# Side-chain replacements in a minibinder against a MerR family regulator

The target was a MerR family transcriptional regulator from Nostocales.

Target sequence: MQDTFFTSKQAAEITGCTLRQLQYWREKGVIVPVISETGTGRSIYYSKANLVELAVMVYFLSAGLSFDLAGETVKTLKDKEPELFKSGQGKRFMLLGVVGEKAAKGGTGLMLSLVEFDREKAIASVVAGKPVIPVWLDVIYQLVASRLKK

Starting binder sequence: QYQFFGMDSDDPELVVGAASAQFNRYGIKGYEITQDDLDEFVRLLRALETAPVADVRRRLRRLFRRIERRHERALAAAAQ

In silico complex, binder last:
């Protein structure tokens, strides 16, 4: 566990999310601060790993993911590669467009699948006119880490 | 703030990923993407298998500037 903890204000400044987003994401259980006890009046504090989780959420939303998909994807990544959020070490992933049977022609919803990064799969998705969204948590981790050293 | 990264890297995996995400962002933001743009993009991504990364990166940037300038001209024309 990191020795340093961050307030909501610090977490928002470092990661680029808003205080309103932090509250909502806590309420939905998508991001669980390392120090958070409901009903006690205690302050909420975030760990470095929490900051990486927040940064990934900000990235996914900026890339066009819905809140539900972004939250589910962060949860999946934490289960598959817990060290990515803690140390920035681990595999690289991507989100690829998937042809859904229920997707309407011209619809606005994207069906995305999280897979390990593979160049040929990324190219195939581009050829098919489908999105490729890199999920390189090591890069996001390094960005967060660099902001802490300032 | 968390714009896509990797275009300045010598790692072809980072360049493939970064370039693919940027190309996808053009589509999401309503930029015109012609068949010539798509064909060149795919060719450049495949070229990363054999060609120097710096050369391919430079060509990718040139393609992206072309797409962006076309979009800027379209916005300017619409404002006239």
């Amino acid at each position: 566990m990191q020795d340093t903890f961050f307030t909501s204000k610090q977490a928002a400044e470092i990661t680029g999310c808003t205080l309103r987003q932090l509250q909502y994401w806590r309420e939905k259980g998508v991001i669980v601060p390392v120090i958070s006890e409901t009903g006690t009046g205690r302050s909420i504090y975030y760990s470095k790993a929490n900051l990486v989780e927040l940064a990934v959420m900000v990235y996914f939303l900026s890339a066009g993911l819905s809140f539900d998909l972004a939250g589910e994807t962060v949860k999946t990544l934490k289960d598959k590669e817990p060290e990515l959020f803690k140390s920035g070490q681990g595999k690289r992933f991507m989100l690829l467009g998937v042809v859904g049977e229920k997707a309407a022609k011209g619809g606005t919803g994207l069906m995305l699948s999280l897979v390990e990064f593979d160049r040929e799969k990324a190219i195939a998705s581009v050829v098919a006119g489908k999105p490729v969204i890199p999920v390189w948590l090591d890069v996001i981790y390094q960005l967060v880490a660099s902001r802490l050293k300032k | 703030q968390y714009q896509f990264f990797g275009m300045d890297s010598d790692d072809p995996e980072l360049v493939v990923g970064a370039a693919s995400a940027q190309f996808n962002r053009y589509g999401i933001k309503g930029y015109e993407i012609t068949q010539d743009d798509l064909d060149e993009f795919v060719r450049l991504l495949r070229a990363l298998e054999t060609a120097p990364v710096a050369d391919v990166r430079r060509r990718l940037r040139r393609l992206f500037r072309r797409i962006e300038r076309r979009h800027e001209r379209a916005l300017a024309a619409a404002a006239q």

All structures and binding changes were computed from predicted interfaces, and none was measured.

1. The E13R form of the binder was predicted to grip the target less tightly than the starting design. Glu13, in the binder's first helix, had formed a salt bridge with target Arg92 and rested against Phe117. The variant could not be placed reliably, plausibly because an attraction had become a repulsion between two arginines.

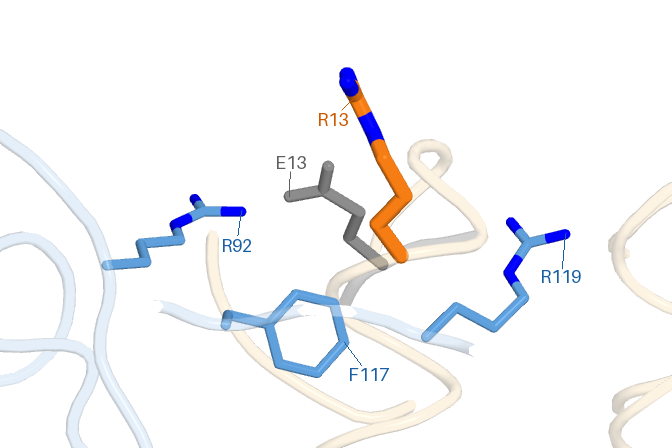
E13R laid onto the earlier pose, with the old side chain in gray, the new one in orange and target Arg92, Phe117 and Arg119 in blue. Only one of the repeated predictions is pictured each time, with dashes for its possible hydrogen bonds; only those that persist from model to model count as bonds in the text.

2. The binder with V42W was predicted to underperform the working design, still the starting sequence. Val42, in the binder's second helix, had contacted target Val127. With tryptophan, no dependable binding arrangement emerged, suggesting that the large indole fitted poorly there.

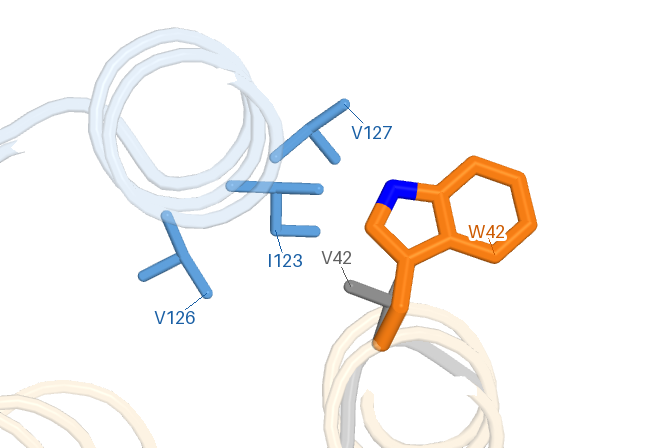
V42W laid onto the earlier pose, beside target Ile123, Val126 and Val127.

3. In the model, V42Y rendered the binder less sticky toward the target. Tyrosine also left the binder's placement uncertain. Both aromatic replacements were set aside, and together they suggested that the surface near target Val127 suited a compact side chain.

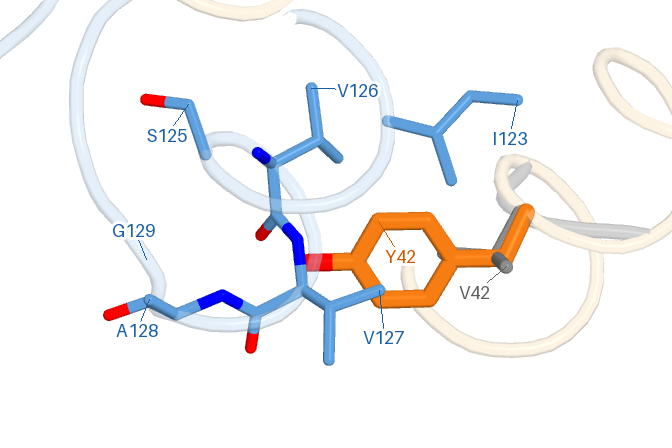
V42Y superimposed on the earlier pose, near target Ile123 and Ser125 through Gly129.

4. The L48Q form was expected to hold the target less tightly. Leu48, in the binder's second helix, had only grazed target Arg119, and the variant gave no trustworthy pose. So marginal a contact did not explain the decline, although leucine may have supported the binder's own fold.

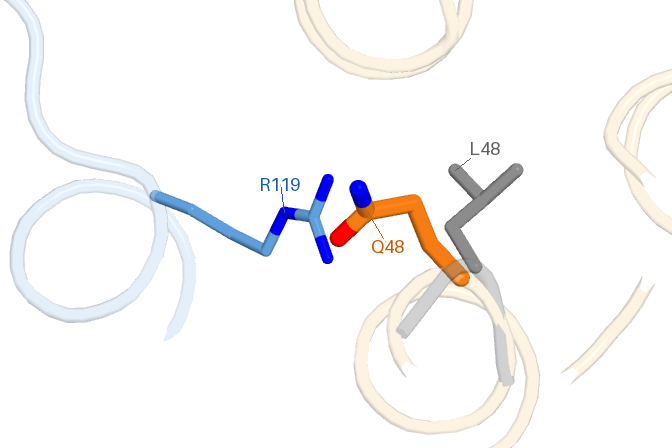
L48Q laid onto the earlier pose, with target Arg119.

5. The binder with F5E and F41S fell below the working design in predicted binding. Its loop residue Phe5 had lain against target Leu143, and its second-helix Phe41 against target Val126. The new complex was uncertain. Polar side chains probably suited these hydrophobic partners poorly, but the two effects could not be separated.

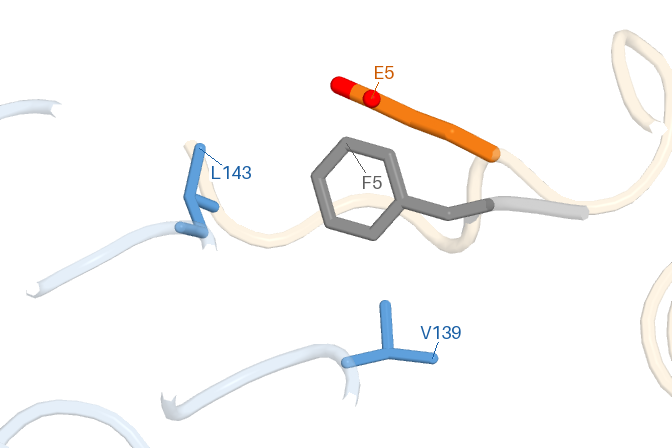
F5E with target Val139 and Leu143.

6. N24A made the binder far stickier toward the target in the model. Alanine, in the first helix, kept the contact that asparagine had made with target Pro131, while binder Glu49 gained a salt bridge to target Arg119. Alanine favors helices and presents a nonpolar surface to proline, either of which may have helped. This became the working design.

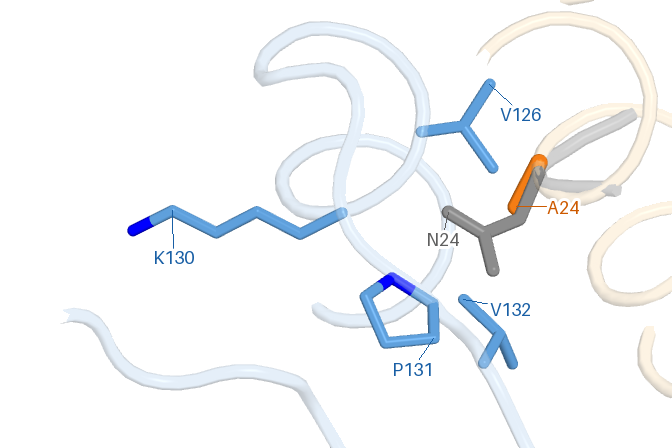
N24A, with the old binder laid onto the new pose, near target Val126, Lys130, Pro131 and Val132.

7. The form carrying G17T and I28E was predicted to grip far less tightly. In the binder's first helix, Gly17 had lightly touched target Phe117, Pro134 and Trp136, and Ile28 had leaned on target Pro131. No reliable pose was obtained. Threonine may have crowded a close approach, or glutamate may have spoiled a nonpolar contact, but neither was tested alone.

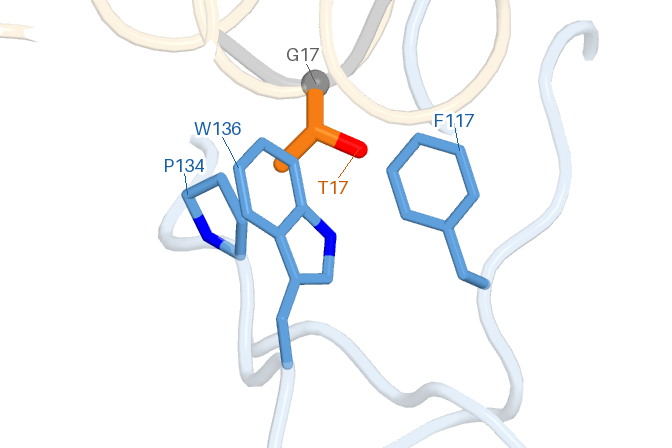
G17T superimposed on the earlier pose, facing target Phe117, Pro134 and Trp136.

8. The binder with L14W was computed to underperform the working design by a wide margin. Like leucine, this first-helix tryptophan contacted target Trp136 and Val139. Elsewhere, binder Phe4 and Phe5 gained contacts, but binder Tyr2 left target Ala55 and Val58, and binder Glu13 left target Phe117. The larger ring may have fitted only by disturbing the surrounding interface.

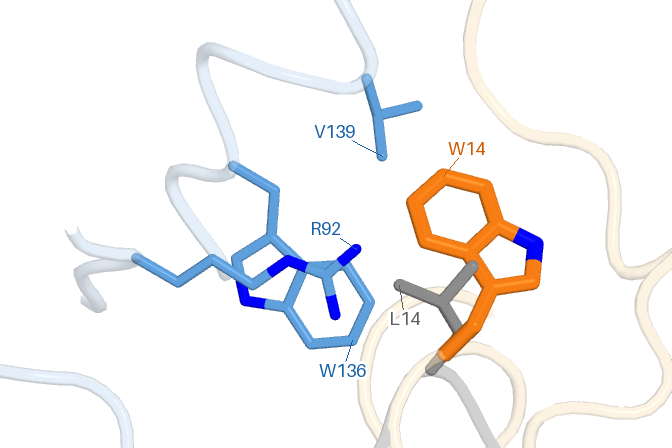
L14W with target Arg92, Trp136 and Val139.

9. V16F rendered the modelled binder much stickier. Valine, in the first helix, had touched target Phe117 and Arg119; phenylalanine kept both and also reached Ala122 and Ile123, probably filling space that valine had left open. The pose shifted, bringing binder Glu13, Ser20 and Ala21 against target Trp136, Pro134 and Tyr59, respectively. Binder Tyr2 lost contacts, including a hydrogen bond to the backbone of target Thr15. V16F was carried forward alongside N24A.

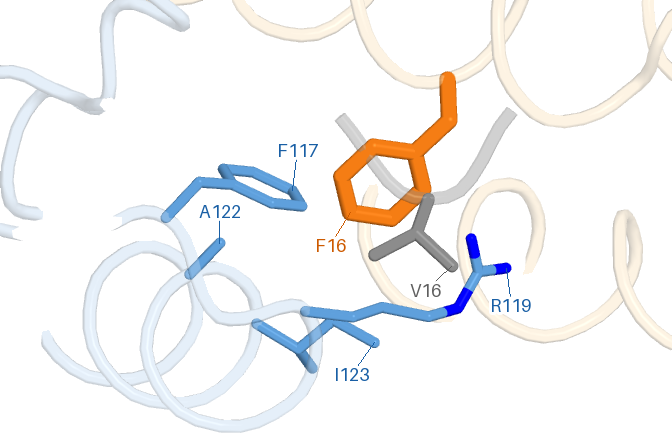
V16F among target Phe117, Arg119, Ala122 and Ile123.

10. The form with L14K and L45A had a far weaker predicted grip. Binder Leu14 had nestled against target Trp136 and Val139, which lysine scarcely reached. In the binder's second helix, Ala45 retained the backbone hydrogen bond that leucine had made to target Arg119. A charge at the hydrophobic patch was a plausible cause, though a cost from shortening position 45 could not be excluded.

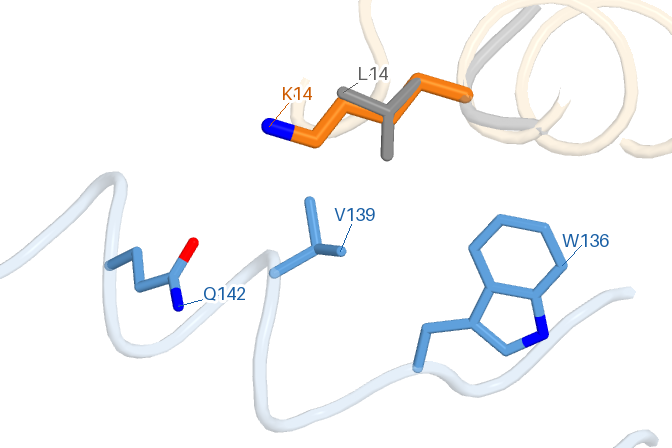
L14K with target Trp136, Val139 and Gln142.

11. The binder with Y2I and F16D was predicted to fall far short of the working design. Its loop residue Tyr2 had contacted target Tyr59 and Ser62, while its Phe16 had covered target Phe117, Arg119, Ala122 and Ile123. The variant could not be positioned with confidence. A small, charged aspartate was unlikely to replace that broad packing, although Y2I may also have contributed.

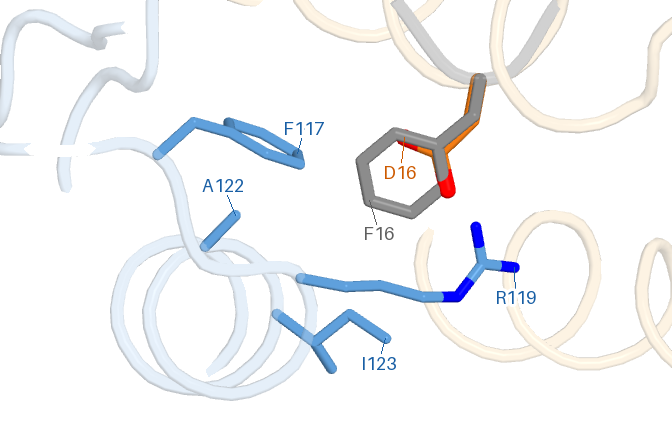
F16D laid onto the earlier pose, among target Phe117, Arg119, Ala122 and Ile123.

12. Together, Q1S and A21E left the modelled binder about as sticky as before. Neither glutamine nor serine at the binder's N-terminus engaged the target steadily. In the first helix, Glu21 kept alanine's contact with target Tyr59, and binder Lys29 gained a hydrogen bond to the backbone of target Ser62. The pair appeared to be tolerated but was not retained.

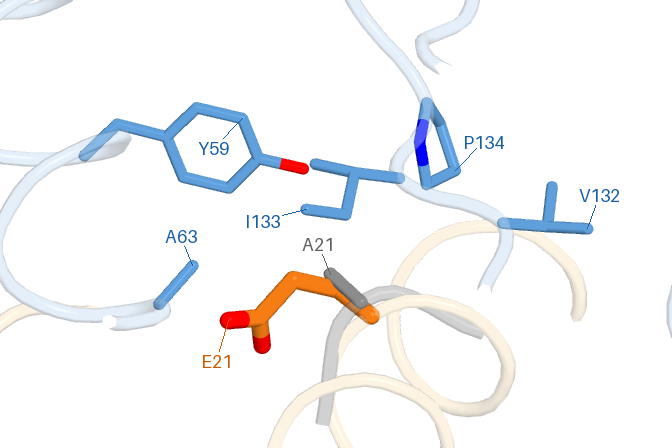
A21E with target Tyr59, Ala63 and Val132 through Pro134.

13. The K29T form was predicted to grip the target less tightly. Lys29, in the binder's first helix, had just brushed target Gly64, whereas threonine made no lasting contact. Binder Gln1 and Tyr2 gained contacts elsewhere, so the interface offered no clear explanation. Threonine's lower helix propensity may have played a part.

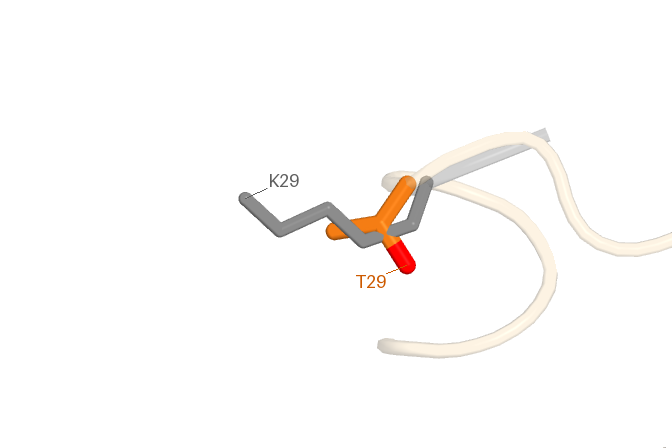
K29T, with the old binder laid onto the new pose and no target residue close enough to be drawn.

14. The binder with V42L and E49Y trailed the working design in computed binding. In the second helix, Leu42 preserved valine's contacts with target Val126 and Val127. Binder Tyr49 still lay against target Arg119 and removed a like-charge pairing with target Glu120, but it gave up the salt bridge to Arg119. Binder Glu13 also lost its bridge to target Arg92, and binder Leu45 its backbone hydrogen bond to target Arg119. These polar losses may have mattered, but neither replacement was isolated.

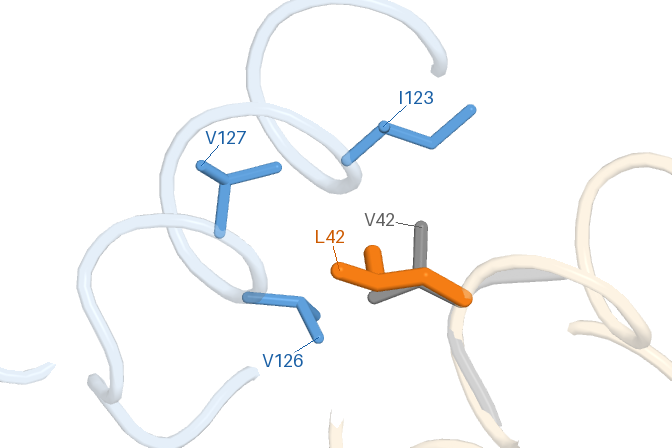
V42L beside target Ile123, Val126 and Val127.

15. G27D made the binder neither appreciably more nor less sticky in the model. Gly27, in the binder's first helix, had made no consistent contact, and aspartate only skimmed target Gly129, Lys130 and Pro131. Its short side chain apparently engaged this loop too little to matter, despite the nearby lysine, and it was not kept.

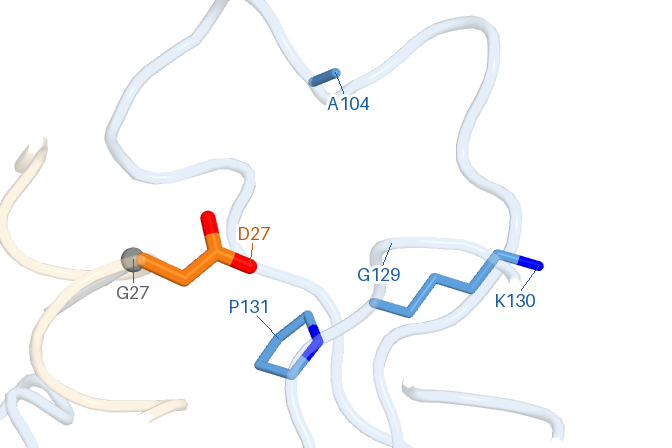
G27D near target Ala104, Gly129, Lys130 and Pro131.

16. The form with S20L and G27Q was predicted to grip the target more tightly. In the binder's first helix, Ser20 had touched target Pro134; leucine extended this to Phe117 and Val132, a nonpolar surface suited to it. Unlike glycine, binder Gln27 reached target Val99 and Pro131 and hydrogen-bonded to the backbone of Gly129. Binder Phe16 and Val42 lost contact with target Ala122 and Val126, respectively. Either replacement or both could have produced the gain, and both were retained.

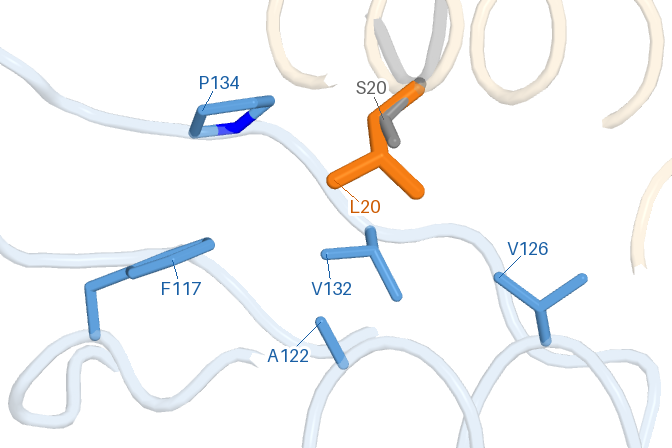
S20L among target Phe117, Ala122, Val126, Val132 and Pro134.

The best design overall combined V16F, S20L, N24A and G27Q. It was predicted to bind far better than the starting design, and its interface was modelled with confidence.

Final binder sequence: QYQFFGMDSDDPELVFGAALAQFARYQIKGYEITQDDLDEFVRLLRALETAPVADVRRRLRRLFRRIERRHERALAAAAQ

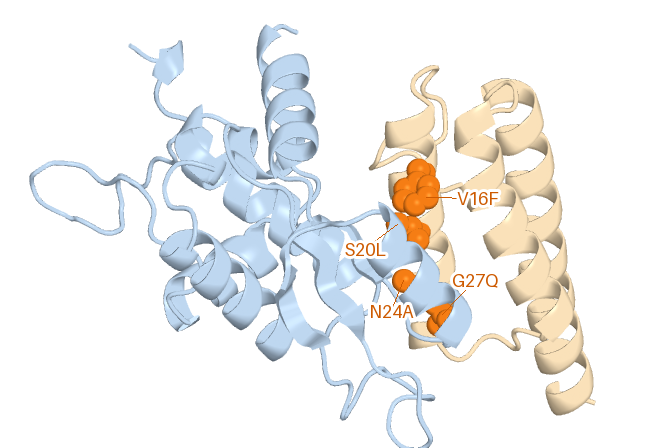
The whole final complex, with the target in pale blue, the binder in pale orange and side chains that differ from the start as orange spheres.

The predictions favored a binder whose first helix presented a largely nonpolar face, with each side chain sized to its site. Binder position 14 suited leucine against target Trp136 and Val139, position 16 phenylalanine against target Phe117, Arg119 and Ile123, and position 24 alanine against target Pro131. Binder Leu20 and Gln27 were favored as a pair, adding hydrophobic packing and a hydrogen bond to the target backbone. Binder Phe4, Ala21 and Ile28 extended the nonpolar surface, while second-helix Leu38, Phe41 and a compact Val42 covered target Val126 and Val127. Glutamates at binder positions 13 and 49 complemented target Arg92 and Arg119.

The predictions disfavored arginine at binder position 13, tryptophan at 14, large aromatics at 42, threonine at 29 and glutamine at 48. With less certainty, because the replacements came in pairs, they also argued against charges at 5, 14, 16 and 28, added bulk at 17, serine at 41 and loss of the acidic side chain at 49.